# Antibody Fv variants against a Sphingomonadales acyl-CoA thioesterase

Target acyl-CoA thioesterase: MPFTTRAQVRFADVDPAGIVFYPRYFEMLNGAVEDWFEQKLGMDFASMHLDHHIGVPTVKLETEFVSPSRLGDRLEITITPQRLGRTSCGISIVFTGEGRERLRAQVVLVCMDLVSHRPVEWPEGVRAAIEAGLVPA

Starting Fv, numbered sequentially along each chain: VH: QVQLVQSGAEVKKPGASVKVSCKASGYTFTWYVIHWVRQAPGQGLEWMGYIAPGPGVTKYNEKFRGKATMTSDTSASTAYMELSSLRSDDTAVYYCARLEGYKKPLAYWGQGTTVTVSS VL: DIVMTQSPSTLSASVGDRVTITCKASQDIDDYLAWYQQKPGKAPKLLISDADDLQSGVPSRFSGSGSGTEFTLTISSLQPDDFATYFCQQYDETPLTFGQGTKLEIK

Folding the sequences together gives this model.
Amino acid sequence: MPFTTRAQVRFADVDPAGIVFYPRYFEMLNGAVEDWFEQKLGMDFASMHLDHHIGVPTVKLETEFVSPSRLGDRLEITITPQRLGRTSCGISIVFTGEGRERLRAQVVLVCMDLVSHRPVEWPEGVRAAIEAGLVPA
Amino acid sequence: QVQLVQSGAEVKKPGASVKVSCKASGYTFTWYVIHWVRQAPGQGLEWMGYIAPGPGVTKYNEKFRGKATMTSDTSASTAYMELSSLRSDDTAVYYCARLEGYKKPLAYWGQGTTVTVSS
Amino acid sequence: DIVMTQSPSTLSASVGDRVTITCKASQDIDDYLAWYQQKPGKAPKLLISDADDLQSGVPSRFSGSGSGTEFTLTISSLQPDDFATYFCQQYDETPLTFGQGTKLEIK
């Protein structure tokens, strides 16, 4: 099942014309990944990073900007896991506002040991949760 | 040191239910899945399914869907398996177990819980 | 589901004998195969992972081989402690499945 979270376009996110300055989408994207881990996968980033020294860096990001978002827009961010490797995960992320697609992204995440800085296996609980939501492309 | 300690033996009548517990220690309980495996008397091993305690995600072997219900209590580091509408052919030893890791075998086993169903 | 077929079902042997137990998978499982030893009233004990990787503390007389669909467990010189039931298990995909077991009995 896809996961959906929300972000609101704020004053700091826009240019003088009130249109989202594109790097701000990636801050929202990262926040959505954090929400996904906590709310759907059962593992908040603080526990992973601070207690267990596991990080989830983005190693690949392909983006298409479909239509503009404006100051005050309420965006839905939908995450769909599509591929799951031993240390990696491919996900689709789509931003919609008022039923219209704003941005689509293909993202590859890696599970990393923050002490050694090497890729490591996903925690088994996280792996099981991702597998339960997989929608192969 | 990883340990899985199961609840004691149970004797039940047909139609009853039973809930087996599996208390985990020596590792972060929510980071690993708990698998359940049954062994009927004189028979081989059958994988029943698993629970991921953190997100509460379960996966069942289709043979046991509707028969077994897997739950967990993360505050107690304990997984549970409930068997409903017991029949004599549910008589078996039930094990909880944990994988060693991704694409690795079941390395850590509980001691087993004998469930006997008789009239 | 991946079907694991063991042979023989029962094997009688004497202390000092060399024995071989085979396990066949219904599809290619690469090397995602384990061997377990089980004694009456006890949980299975993992002997070998990844078809041929001997677990710590397991005597060197145990060895495994194979890949793909055919696998063997060999005990080079049986000891009294080795009389038990042996199971293979695949962990390539769920449902995890086991061979039906091989009971190794004293002759």

All structures and binding effects here are predicted by computation, not measured in a laboratory.

## Step 1: VH leucine 99 to serine

Problem: VH Leu99, in CDR-H3, rests against target Glu124. Is the serine variant a stronger binder?

Solution: Yes, it is predicted to be far stronger, and it becomes the parent sequence. Ser99 hydrogen-bonds to Glu124, although VH Tyr102 loses contact with target Arg86. A small hydroxyl group probably suits the carboxylate better than a bulky hydrocarbon does.

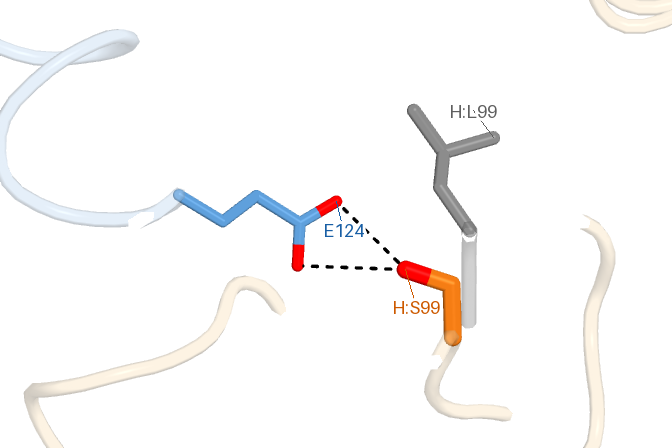
VH leucine 99 to serine beside target Glu124, with the old side chain gray, the new one orange and the target blue. Only one of the repeated predictions is pictured each time, with dashes for its possible hydrogen bonds; a bond that most other predictions lack is treated as absent in the text.

## Step 2: VH glycine 101 to tyrosine

Problem: VH Gly101, in CDR-H3, grazes target Glu124. Is the tyrosine variant expected to keep, gain or lose binding?

Solution: It is likely to lose a great deal, so glycine stays. The variant cannot be placed reliably on the target, leaving its contacts unknown. There may be no room for a large side chain.

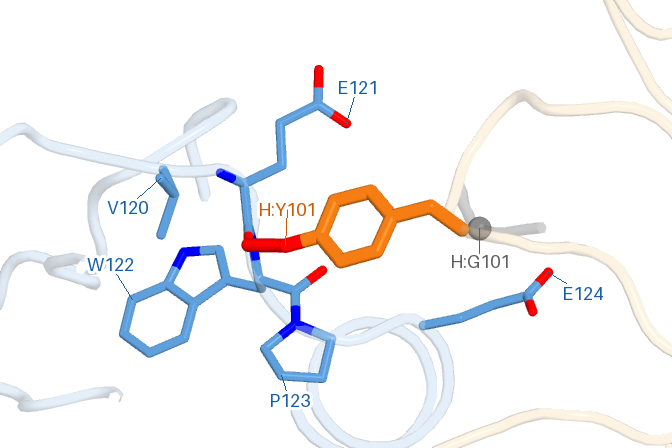
VH glycine 101 to tyrosine, with target residues Val120 through Glu124.

## Step 3: VH tyrosine 102 to aspartate

Problem: VH Tyr102, in CDR-H3, lies against target Arg127. Would swapping in aspartate be an upgrade for binding?

Solution: No, a large downgrade is predicted, and tyrosine remains. Asp102 still touches Arg127 but forms no salt bridge. The broad aromatic ring plausibly fits against the arginine better than a short acid does, despite the opposite charges.

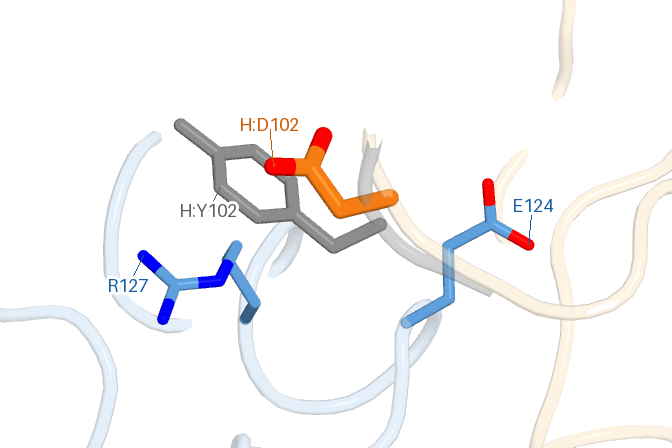
VH tyrosine 102 to aspartate, with target Glu124 and Arg127.

## Step 4: VH threonine 28 to aspartate

Problem: VH Thr28, in CDR-H1, makes light contact with His52 on a target helix. How should the aspartate variant rank against the parent sequence?

Solution: Above it in predicted binding, so the replacement is carried forward. Asp28 sits against His52 and hydrogen-bonds to it. Carboxylates are good acceptors for a histidine ring's NH, which probably explains the gain.

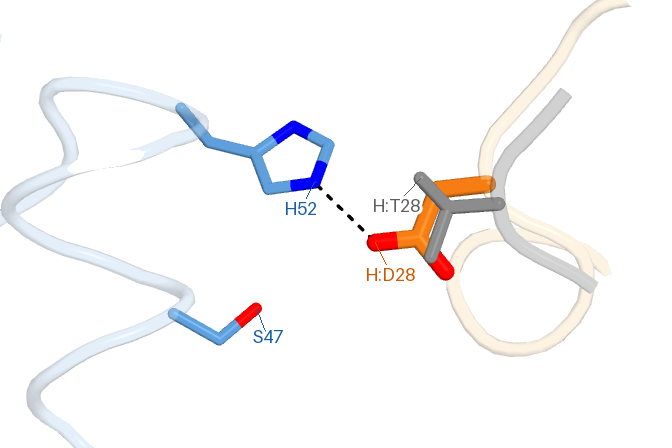
VH threonine 28 to aspartate, with target Ser47 and His52.

## Step 5: VH proline 55 to serine

Problem: VH Pro55, in CDR-H2, contacts target Leu41 and Ala129. Is the serine variant likely to gain or lose affinity?

Solution: It is expected to gain substantially, and Ser55 joins the parent sequence. Serine keeps the Leu41 contact and gives up Ala129, so contacts alone do not explain the gain. Removing proline's rigid ring may let the loop settle more comfortably.

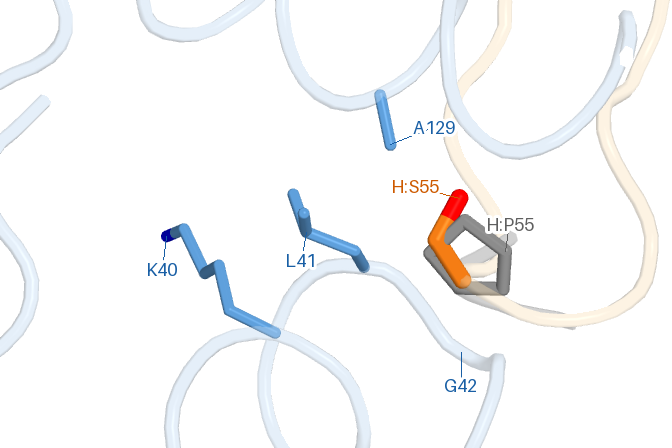
VH proline 55 to serine, with target Lys40, Leu41, Gly42 and Ala129.

## Step 6: VH tyrosine 32 to threonine

Problem: VH Tyr32, in CDR-H1, only brushes target Glu124 and Gly125. Does the threonine variant bind more strongly?

Solution: No, its modelled binding is weaker, and tyrosine is retained. Thr32 makes the same faint contacts, which leaves the loss unexplained. The ring may help shape the loop that presents VH Trp31 and Val33 to the target.

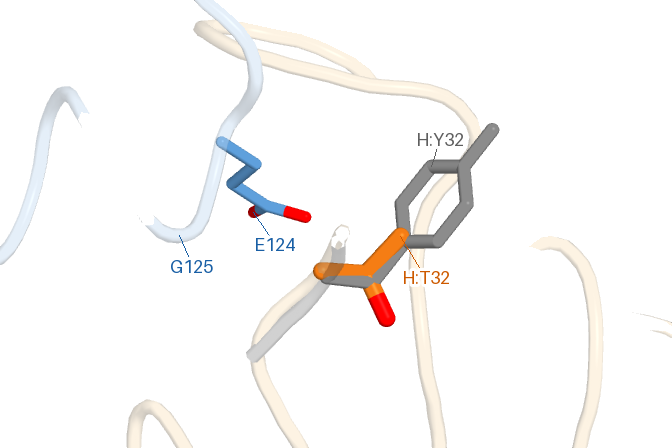
VH tyrosine 32 to threonine, with target Glu124 and Gly125.

## Step 7: VH glycine 101 to leucine

Problem: VH Gly101 sits just within reach of target Glu124. With leucine at this CDR-H3 position, should binding hold, rise or fall?

Solution: It is expected to fall sharply, so the parent sequence stands. Leu101 merely skims target Glu121 and Glu124. Since tyrosine also fares badly, the loop probably needs glycine's small size or backbone freedom.

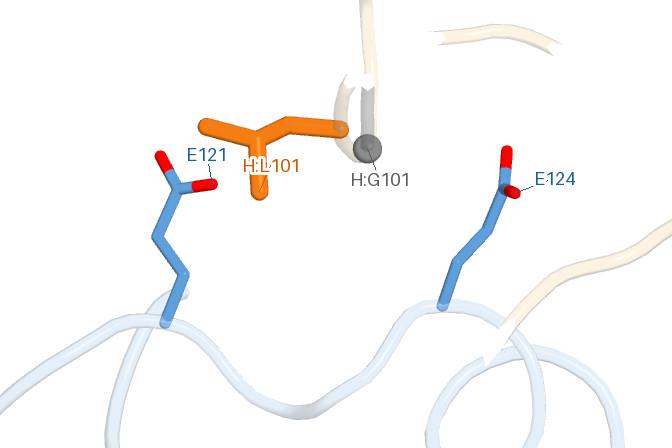
VH glycine 101 to leucine, with target Glu121 and Glu124.

## Step 8: VH threonine 30 to valine

Problem: VH Thr30, in CDR-H1, lightly touches target Gly42, Met43 and Gly125. Suppose valine takes its place. Is that an upgrade?

Solution: No, the prediction is more of a wash, and threonine stays. Val30 makes fuller contact with Met43, in a target loop, but this nonpolar contact apparently adds little.

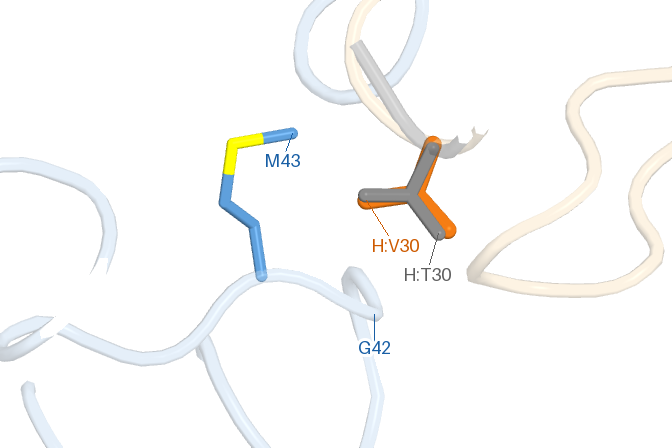
VH threonine 30 to valine, with target Gly42 and Met43.

## Step 9: VH serine 55 to aspartate

Problem: VH Ser55, in CDR-H2, leans on target Leu41. Where does the aspartate variant rank relative to the parent sequence?

Solution: Far below it in computed binding, so serine is kept. No dependable bound arrangement emerges. A charge beside nonpolar Leu41 may be costly to shield from water, whereas serine avoids both that charge and proline's rigidity.

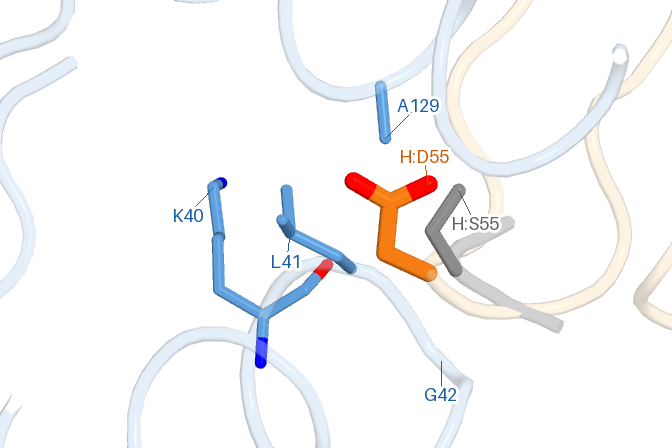
VH serine 55 to aspartate, with target Lys40, Leu41, Gly42 and Ala129.

## Step 10: VH valine 33 to asparagine

Problem: VH Val33, in CDR-H1, presses against target Glu124 and hydrogen-bonds to it through the backbone. Is asparagine predicted to raise or lower affinity?

Solution: It is expected to lower it, and valine remains. Asn33 preserves both interactions, so the contacts offer no explanation. A compact, nonpolar, branched side chain may fit here or steady the backbone better than a polar one.

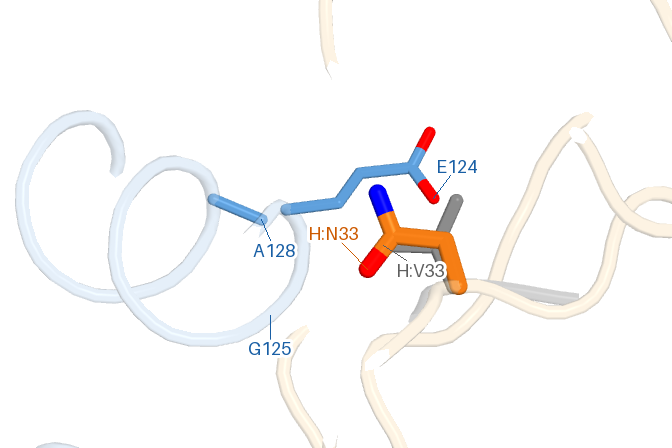
VH valine 33 to asparagine, with target Glu124, Gly125 and Ala128.

## Step 11: VH threonine 30 to isoleucine

Problem: VH Thr30 has only glancing contact with target Gly42, Met43 and Gly125. Does isoleucine at this CDR-H1 position make a stronger binder?

Solution: No, it is predicted to bind about as well, and the parent sequence is unchanged. Like valine, Ile30 settles against Met43, again suggesting that extra nonpolar surface here brings little net benefit.

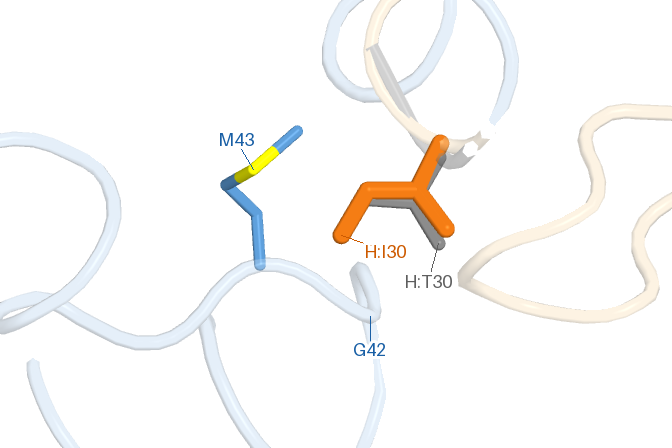
VH threonine 30 to isoleucine, with target Gly42 and Met43.

## Step 12: VH valine 57 to proline

Problem: VH Val57, in CDR-H2, meets Ala129 and Ala132 on a target helix. Should the proline variant keep, gain or lose binding?

Solution: It is predicted to lose heavily, so valine is retained. Pro57 keeps only the Ala132 contact, and VH Tyr50 no longer rests on target Ala128. Proline's constrained backbone may shift CDR-H2 off this alanine-rich surface.

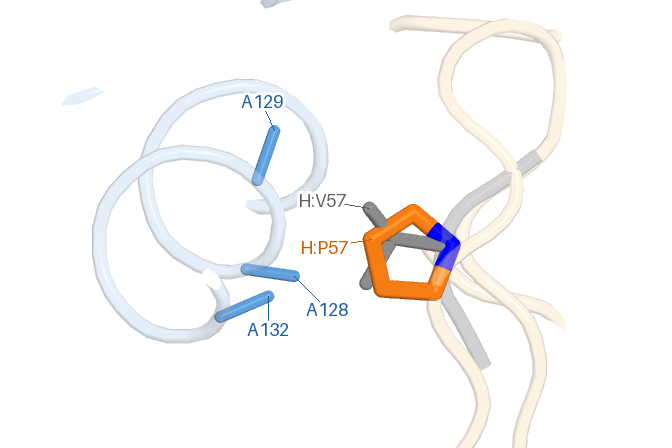
VH valine 57 to proline, with target Ala128, Ala129 and Ala132.

## Step 13: VH tyrosine 32 to proline

Problem: VH Tyr32, in CDR-H1, grazes target Glu124 and Gly125. Would putting proline there be an upgrade?

Solution: No, it is a predicted downgrade, and tyrosine stays. Pro32 brushes only Glu124, whose backbone hydrogen bond with VH Trp31 disappears. Together with the threonine result, this suggests that tyrosine supports the loop's shape.

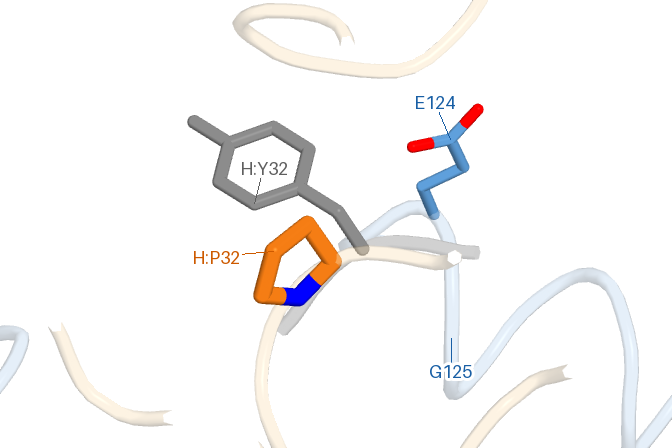
VH tyrosine 32 to proline, with target Glu124 and Gly125.

## Step 14: VH valine 33 to lysine

Problem: VH Val33, in CDR-H1, holds target Glu124 through close contact and a backbone hydrogen bond. How should the lysine variant rank against the parent sequence?

Solution: Far below it in predicted binding, so the replacement is dropped. Lys33 keeps both interactions, adds a salt bridge to Glu124 and reaches target Ala128, while VH Tyr50 loses its Ala128 contact. Crowding and partial burial of the charge may outweigh the salt bridge. As with asparagine, compact nonpolar valine seems the better fit.

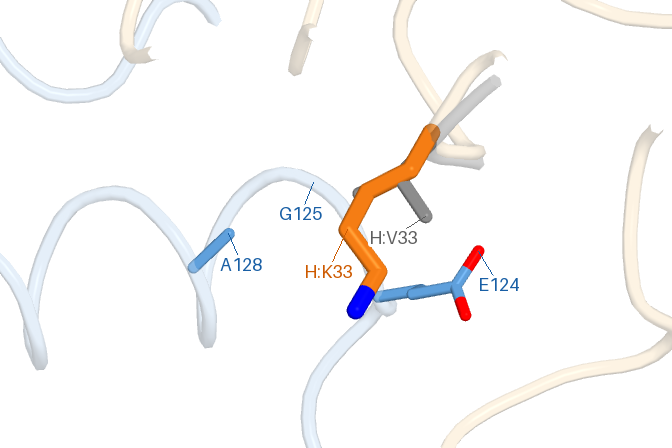
VH valine 33 to lysine, with target Glu124, Gly125 and Ala128.

## The design with VH Asp28, Ser55 and Ser99

The highest-ranked design: VH: QVQLVQSGAEVKKPGASVKVSCKASGYDFTWYVIHWVRQAPGQGLEWMGYIAPGSGVTKYNEKFRGKATMTSDTSASTAYMELSSLRSDDTAVYYCARSEGYKKPLAYWGQGTTVTVSS VL: DIVMTQSPSTLSASVGDRVTITCKASQDIDDYLAWYQQKPGKAPKLLISDADDLQSGVPSRFSGSGSGTEFTLTISSLQPDDFATYFCQQYDETPLTFGQGTKLEIK

It carries three VH replacements: leucine 99 to serine, threonine 28 to aspartate and proline 55 to serine. VL is unchanged. Its predicted binding is far better than that of the starting Fv, and its interface is modelled with confidence.

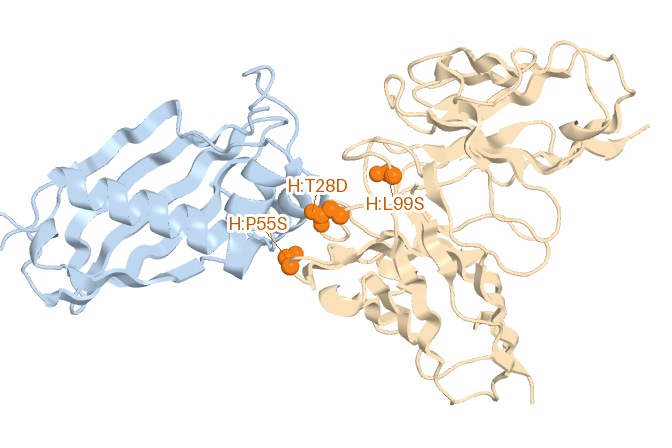
The whole complex, with the target pale blue, the binder pale orange and the side chains that differ from the start as orange spheres.

## What does this target want from a binder?

The predictions favor an interface carried by VH, with small, uncharged partners around target Glu124: a hydroxyl from VH Ser99 and a backbone hydrogen bond from nonpolar VH Val33. The large aromatic VH Trp31 lies against target Met43, Met48, His52, Ile54 and Pro123, and its backbone hydrogen-bonds to those of target Glu124 and Gly125.

They also favor a hydrogen-bond acceptor, VH Asp28, beside target His52, and a small neutral residue, VH Ser55, beside target Leu41. Aromatic and nonpolar side chains cover a target helix, with VH Tyr102 on its Arg127, VH Tyr50 on its Ala128, and VH Val57 on its Ala129 and Ala132.

Within VH, the predictions favor keeping Gly101 and Tyr32 despite their faint contacts, while position 30 accepts threonine, valine or isoleucine about equally. They disfavor bulk at 101, proline at 32, 55 or 57, aspartate at 55 or 102, and asparagine or lysine at 33, even where a new charge faces an opposite one on the target.